A minibinder against a bacterial AMP-binding enzyme C-terminal domain-containing protein

The binder covered a target surface made of a helix rich in lysine and arginine, an exposed strand beside it, and part of a second helix near the C terminus. The target was a bacterial AMP-binding enzyme C-terminal domain-containing protein, possibly just one domain of it. All structures and binding effects were computed, not measured.

Target sequence: MCGRKGHRVDAETGTLYTVACEAVFNMHPAVRRSALVGVVREGVTTPLICVERVKQTTIKNGRLTKELLEIARSHDHTRTIDTVLYHPSFPVDVRHNAKIFREKLAEWASKKLASRQASAHP

Starting binder, 86 residues: QTIERIAEATGADPNPDPDADVYRAHRFRLSSLPEDLRPFIRERAEEAARRGTAILDDPDAPYELLLMRMDDPDEWLILVVPKDDQ

Co-folded model of the target and the binder:
């Protein structure tokens, strides 16, 4: 099934491995967990990082994004990641050791990017 | 005012929500900017190479620009970062 698919994102810029990329973003104390997902648009897979924050942290998402991208740029395998999405609580399969439902995250991310694009134009 | 022109020219959102749930750095080519704006980016090339990122800031502006250089020196990423209230 999907163990190999869940461990990597095959982007136009190259293959990104979920555990290695997520470890970089998980270093930030405001990040409870992160998930690398791919969003396919017009046949192109765009990698992005979904973040669930530690509760009760006060940093705003804009400043957190700056700090996360600064960390990502210091590592070769994450330096091309340019998109950060904040999810309030990752969908997880409680029956299977709280495994992240990456397919649901990718669908959510796709909808968020489409909505963001439609509303960002003057 | 200069950072506003740069944000607009790159397609970045000049009034980003400081607590939105989606942030995307915008890709741009230095050679596609108006010529008078290019030096502001070019001046940060050494810092961006050395530190991975560089900041373009104006103390009177409500945000700063996070600049990230790609391997091609003409290709850059830009994120508009709202300043926290002080």
């Amino acid at each position: 099934m999907c163990g190999r698919k869940g461990h990597r994102v095959d982007a136009e810029t190259g293959t990104l491995y979920t555990v290695a990329c997520e470890a970089v973003f998980n270093m930030h104390p405001a990040v409870r967990r992160s998930a690398l997902v791919g969003v396919v648009r017009e046949g192109v897979t765009t990698p992005l990082i979904c973040v669930e924050r530690v509760k009760q942290t006060t940093i705003k998402n804009g400043r957190l994004t700056k700090e996360l991208l600064e960390i990502a740029r210091s590592h070769d395998h994450t330096r091309t990641i340019d998109t950060v999405l904040y999810h309030p609580s990752f969908p997880v399969d409680v029956r299977h050791n709280a495994k992240i439902f990456r397919e649901k995250l990718a669908e959510w991310a796709s909808k968020k990017l489409a909505s963001r694009q439609a509303s960002a134009h003057p | 005012q200069t950072i506003e022109r740069i944000a607009e020219a790159t397609g970045a959102d000049p009034n980003p929500d400081p607590d939105a749930d989606v942030y995307r750095a915008h890709r741009f080519r230095l050679s596609s900017l108006p010529e008078d704006l290019r030096p502001f980016i070019r001046e940060r090339a050494e810092e961006a190479a050395r530190r991975g990122t560089a900041i373009l800031d104006d103390p009177d502006a409500p945000y700063e620009l996070l600049l990230m250089r790609m391997d091609d020196p003409d290709e850059w990423l830009i994120l508009v970062v709202p300043k926290d209230d002080q």

The binder's first strand paired with target residues Asp82 to Tyr86, while its later strands lay against the target helix spanning Asn61 to Arg73. Each variant was made from and compared with the template, the best design at that point, which changed only where stated.

With p.Ala20Glu present, the binder's hold on the target was predicted to loosen greatly. Binder Ala20, in the loop before the first strand, had hydrogen-bonded to target Asn61 through its backbone. The variant had no reliable placement, and since glutamate could in principle make the same bond, that contact did not explain the loss.

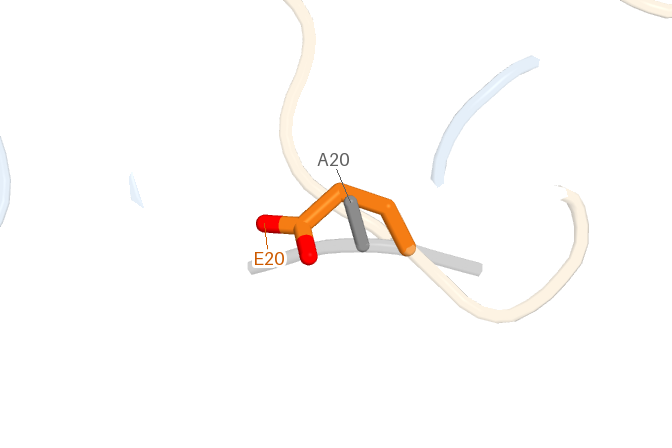
Binder mutation p.Ala20Glu, with the old side chain gray and the new one orange; target residues, blue in these close-ups, are too distant to appear here. The close-ups each come from a single predicted structure, whose polar contacts are dashed; the text follows the consensus of the predictions, so the two can differ.

Introducing p.Leu66Ile lowered the predicted affinity. From the fourth strand, binder Leu66 had rested against target Lys66 and Glu70. Isoleucine made no lasting contact and the binder docked differently, suggesting that branching next to the backbone fitted poorly here.

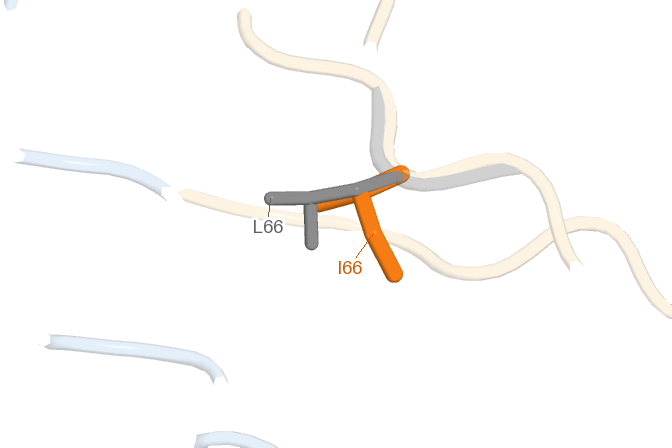
Binder mutation p.Leu66Ile, with no target residue near enough to draw.

After p.Tyr23Asn, the modelled binder held on far more loosely than the template. Tyr23, in the binder's first strand, had touched target Asn61, Gly62, Thr65 and Tyr86, with hydrogen bonds to the backbones of Gly62 and Val84. No dependable arrangement emerged with asparagine, which was probably too short to span helix and strand as the ring had.

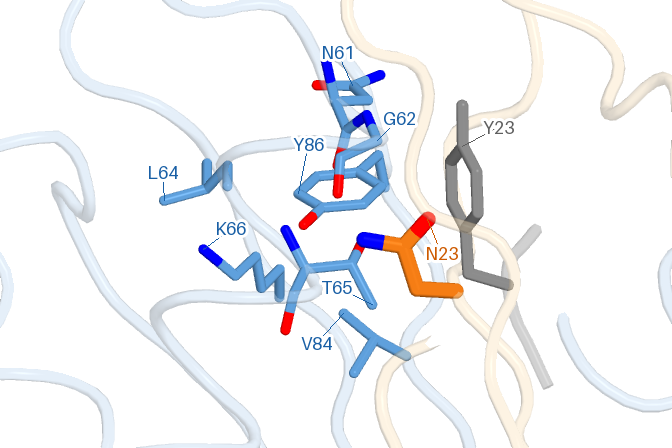
Binder mutation p.Tyr23Asn among target Asn61, Gly62, Thr65, Val84 and Tyr86.

The variant carrying p.Leu79Ile was a looser binder in the prediction. In the fifth strand, binder Leu79 had leaned on target Thr65. The binder shifted, bringing isoleucine against target Ala20 and Ala23, and binder Glu64 lost its salt bridge to target Arg63. Shape apparently mattered beyond hydrophobicity.

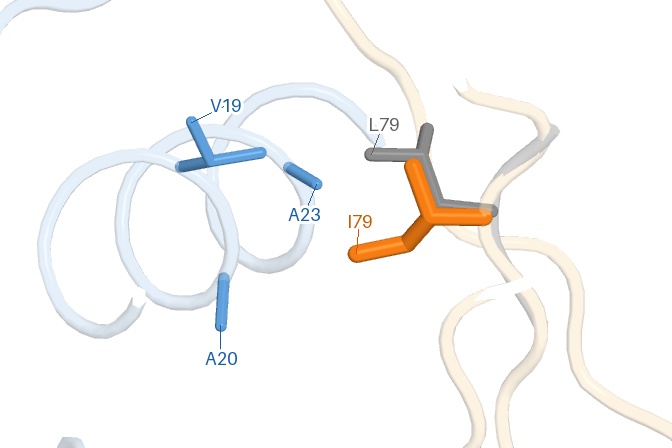
Binder mutation p.Leu79Ile beside target Val19, Ala20 and Ala23.

At the same position, p.Leu79Ala was computed to be strongly unfavorable. Alanine removed most of the side chain that had met target Thr65, and the binder found no convincing placement. Both substitutions suggested that leucine's length and shape helped seat the sheet on the helix.

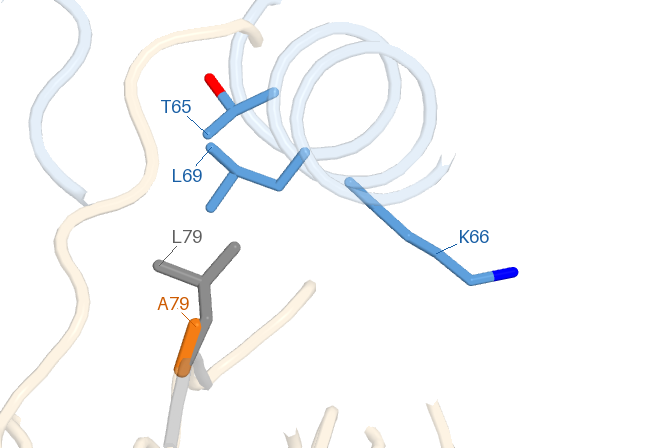
Binder mutation p.Leu79Ala near target Thr65, Lys66 and Leu69.

With p.Ile55Asp in place, the predicted hold loosened sharply. Binder Ile55, in the third strand, had lain against target Lys66, and the variant could not be positioned reliably. Although aspartate can pair with lysine, this spot probably needed a nonpolar partner for the lysine's carbon chain, and acidic target Glu70 was nearby.

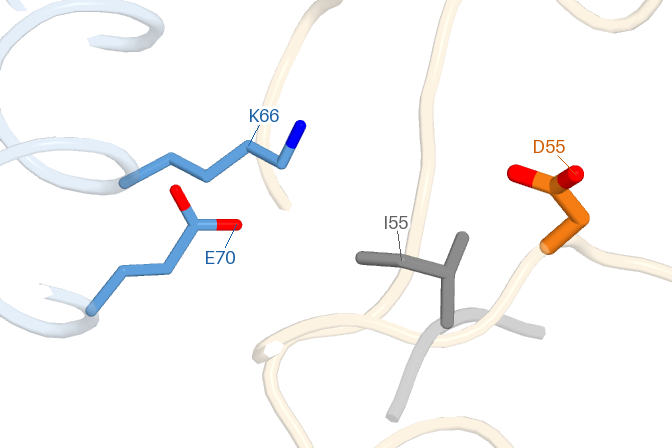
Binder mutation p.Ile55Asp near target Lys66 and Glu70.

Introducing p.Val22Ile + p.Ala25Tyr + p.Met68His reduced the expected affinity. Binder Ile22 kept valine's contacts with target Leu85, Lys112 and Arg116. Binder Tyr25 retained the backbone bond to target Asp82 and reached Leu69 and Arg73, whereas binder His68 touched Arg73 but lost methionine's contact with Leu69. The Glu64 bridge to target Arg63 also disappeared. No single mutation could be blamed.

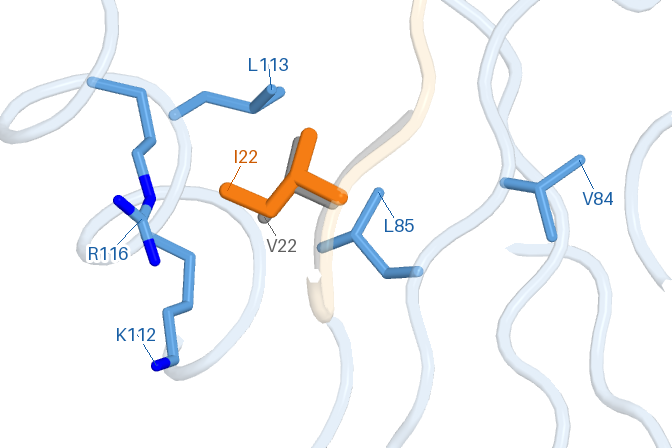
Binder mutation p.Val22Ile with target Leu85, Lys112 and Arg116.

After p.Glu64Val, the binder was predicted to grip much more weakly. Binder Glu64, in the fourth strand, had formed salt bridges with target Arg63 and Lys66. Valine can form neither, which plausibly explained why no trustworthy complex emerged.

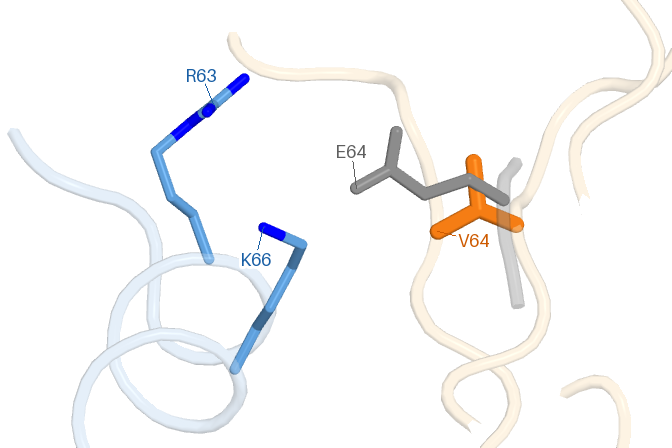
Binder mutation p.Glu64Val facing target Arg63 and Lys66.

The combination p.Pro18Ile + p.Asp21Leu + p.Ala25Ser gave a far looser modelled binder, with no settled placement. These three binder loop positions had made backbone hydrogen bonds to target Asn61 and Gly62, Tyr86, and Asp82, respectively. Binder Asp21 had also paired its charge with target Lys112. This variant could not separate their contributions.

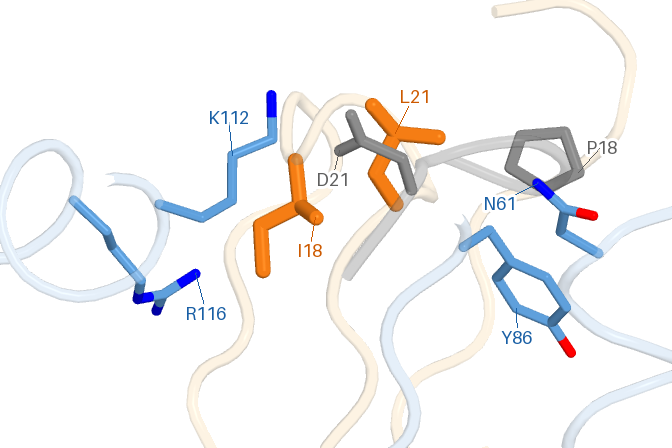
Binder mutations p.Asp21Leu and p.Pro18Ile with target Asn61, Tyr86, Lys112 and Arg116.

Alone, p.Asp21Leu was strongly unfavorable in the calculation. The binder moved, and leucine lay against target Lys99 in place of Tyr86 and Lys112. The lost salt bridge was a likely cause, and this mutation could by itself have accounted for the preceding result.

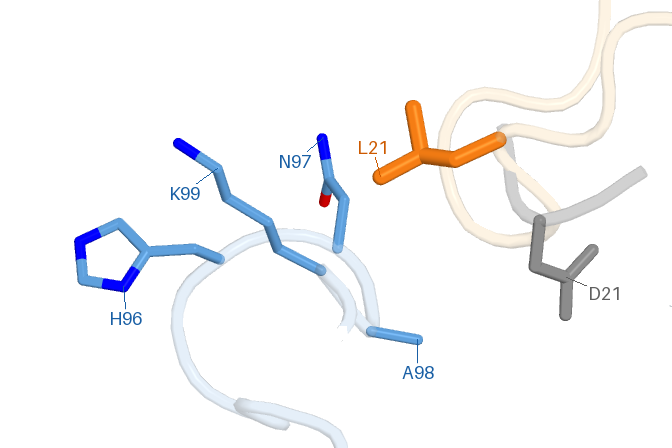
Binder mutation p.Asp21Leu beside target His96, Asn97, Ala98 and Lys99.

With p.Glu64Ile present, the hold was expected to slacken greatly. The binder adopted another orientation, with isoleucine on target Leu16 and the bridges to Arg63 and Lys66 gone. As with valine, a hydrophobic side chain seemed unable to replace the acid.

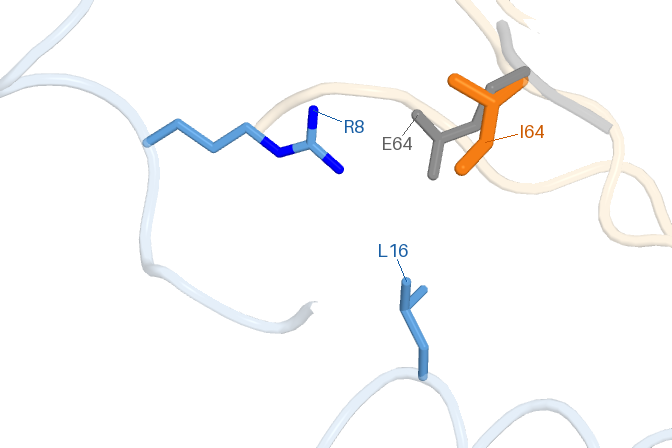
Binder mutation p.Glu64Ile near target Arg8 and Leu16.

Introducing p.Val81Ile raised the predicted affinity, and this variant became the template. In the fifth strand, binder Val81 had touched target Arg63 and Lys66, while isoleucine touched Gly62 and Lys66. Binder Leu66 traded target Glu70 for Leu69, binder Gly52 gained a backbone bond to target Arg73, and binder Leu79 left target Thr65. The extra carbon may have reseated the sheet.

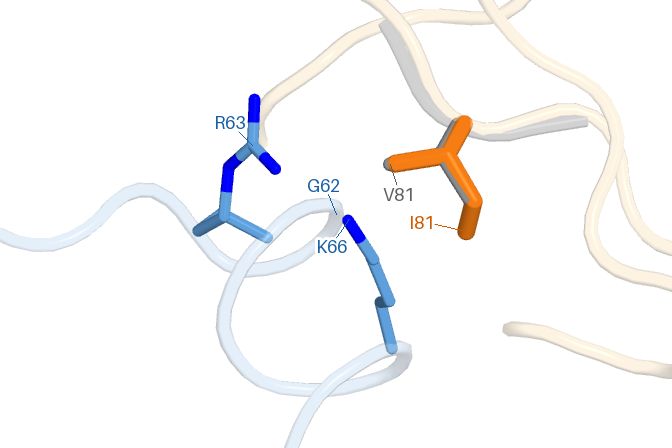
Binder mutation p.Val81Ile against target Gly62, Arg63 and Lys66.

After p.Arg69Glu, the modelled binder held on more tightly, and the mutation joined Ile81 in the template. This fourth-strand position made the same backbone hydrogen bond to target Arg73 before and after. The contacts therefore offered no explanation, although replacing a positive charge with a negative one may have suited the basic surface.

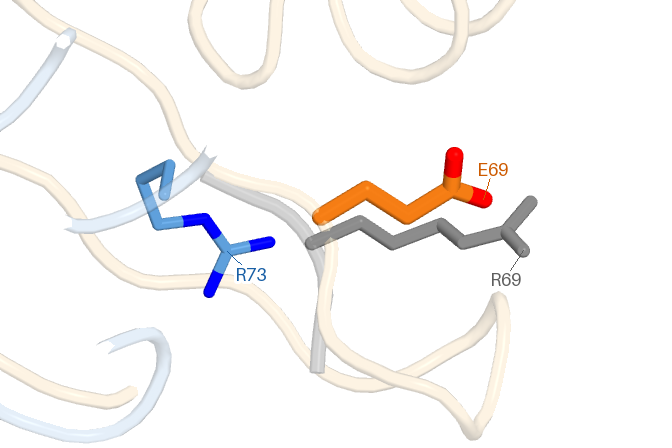
Binder mutation p.Arg69Glu beside target Arg73.

The variant with p.Pro18Asp + p.Leu56Ile + p.Met70Gly was predicted to bind about as tightly as the template. Binder Asp18 kept the backbone bond to target Gly62 but lost that to Asn61. Binder position 56 stayed off the target, and glycine gave up methionine's marginal contact with target Arg73. Binder Arg27 gained a bridge to target Asp82, while binder Glu64 and Asp71 lost theirs to target Arg63 and Arg79. These changes may have offset one another.

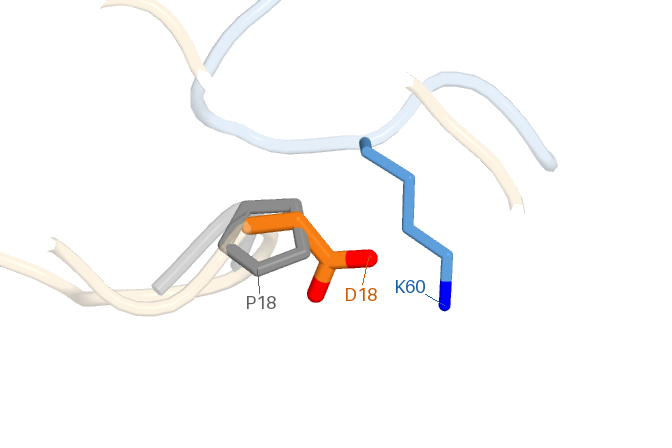
Binder mutation p.Pro18Asp near target Lys60.

By itself, p.Pro18Asp had essentially no computed effect. The aspartate preserved both backbone bonds to target Asn61 and Gly62 and added a salt bridge with Lys60. Exposed ion pairs compete with water, which may be why this one brought no clear gain.

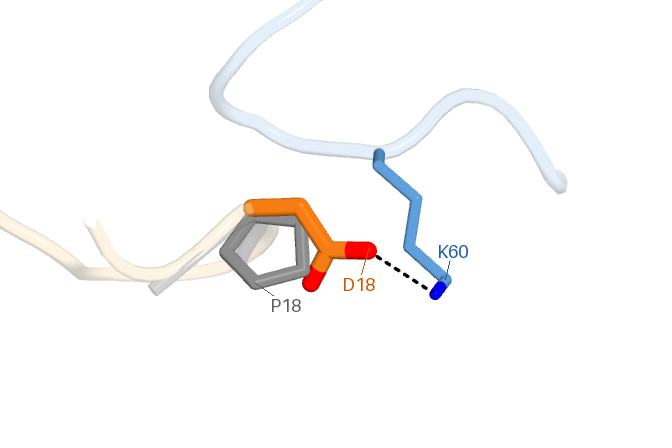
Binder mutation p.Pro18Asp with target Lys60.

With p.Pro18Asp + p.Ala61Ser + p.Ile81Val present, the predicted hold tightened, and all three entered the template. Binder Asp18 again paired with target Lys60, while loop position 61 stayed clear of the target. The restored Val81 touched target Arg63 as well as Lys66. Binder Leu66 and Leu79 regained target Glu70 and Thr65, and binder Asp21 added a bridge to target Arg116 but stopped resting on Tyr86. Asp18 alone had been neutral and isoleucine had earlier helped, so the gain could be credited only to the combination.

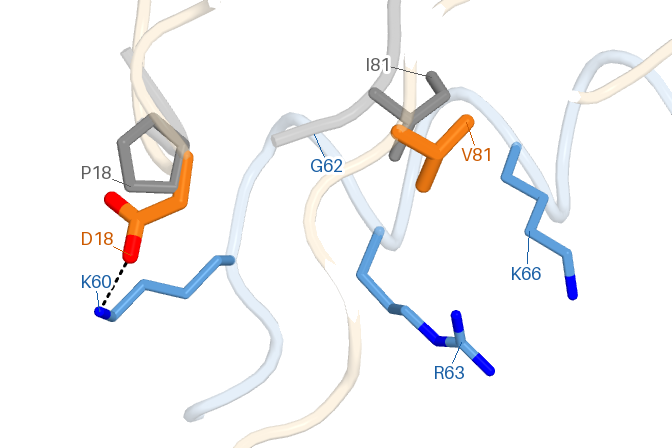
Binder mutations p.Pro18Asp and p.Ile81Val with target Lys60, Gly62, Arg63 and Lys66.

Introducing p.Arg24Glu left the expected affinity about the same. In the first strand, binder Arg24 had touched target Thr83 and sat near the like-charged Arg41. Glutamate kept Thr83, reached Leu113 and formed bridges with target Arg41 and Arg116. Binder Asp21 lost its own bridge to Arg116, so the two acids may have competed for one partner.

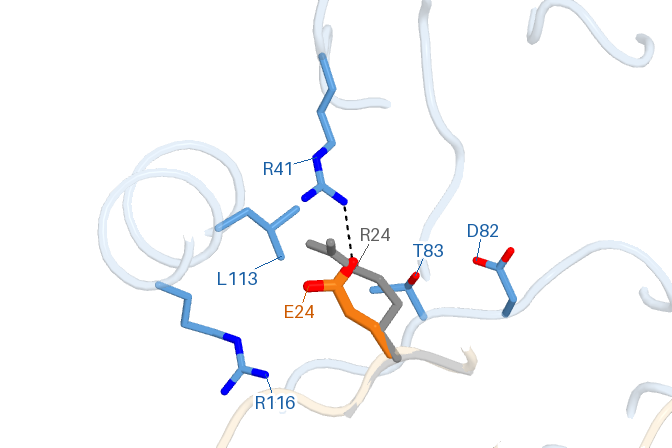
Binder mutation p.Arg24Glu among target Arg41, Thr83, Leu113 and Arg116.

After p.Glu4Arg + p.Asp18Pro + p.Glu64Ile, the binder was predicted to hold on far more loosely. Position 4, in the binder's first helix, made no stable target contact either way. Binder Pro18 kept the backbone bonds but lacked the bridge to target Lys60, and binder Asp21 lost target Arg116. Binder Ile64 merely rested on target Lys66, without either salt bridge. Its earlier solo result made it the likeliest cause, though it was not isolated here.

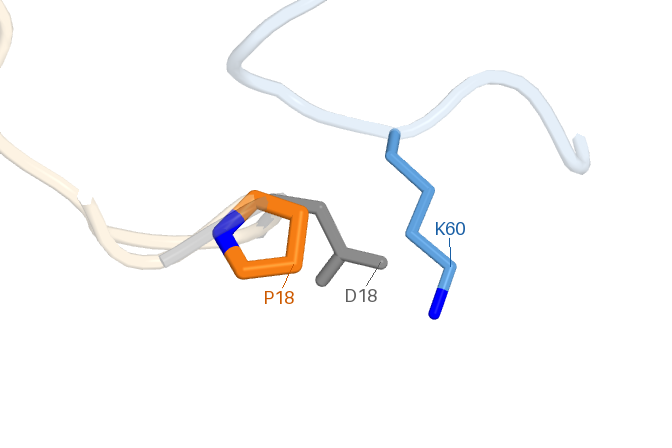
Binder mutation p.Asp18Pro near target Lys60.

The best design overall carried p.Pro18Asp + p.Ala61Ser + p.Arg69Glu, with position 81 back at valine. Its interface was modelled with confidence, and its predicted binding was far better than that of the start.

Final binder: QTIERIAEATGADPNPDDDADVYRAHRFRLSSLPEDLRPFIRERAEEAARRGTAILDDPDSPYELLLMEMDDPDEWLILVVPKDDQ

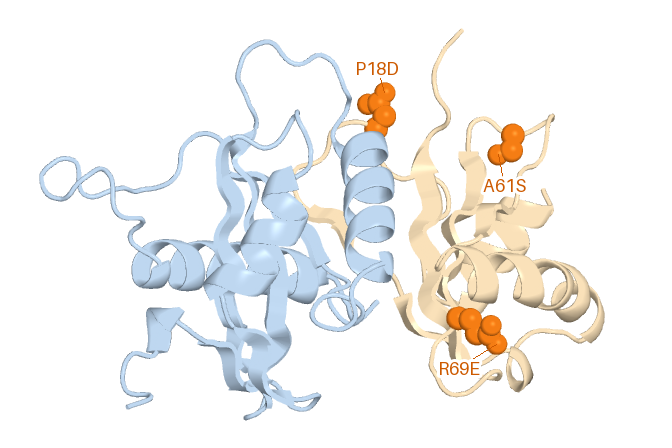
The final complex, with the target pale blue, the binder pale orange and side chains that differ from the start as orange spheres.

The predictions favored a binder that paired its backbone with the target strand and set acids against the surrounding positive charges. Binder Asp21 at target Lys112 and binder Glu64 at target Arg63 and Lys66 were the clearest cases, and glutamate was preferred to arginine at binder position 69. Between these charges, the modelled interface relied on a large ring at Tyr23 and on nonpolar Ile55, Leu66 and Leu79 against the target helix. Binder position 81 accepted valine or isoleucine, depending on context.

The predictions argued against hydrophobic replacements at binder positions 21 and 64, smaller side chains at 23 and 79, isoleucine at 66 and 79, and acids at 20 and 55. Extra salt bridges from positions 18 and 24 brought no clear computed gain on their own, so a basic target did not reward acids everywhere.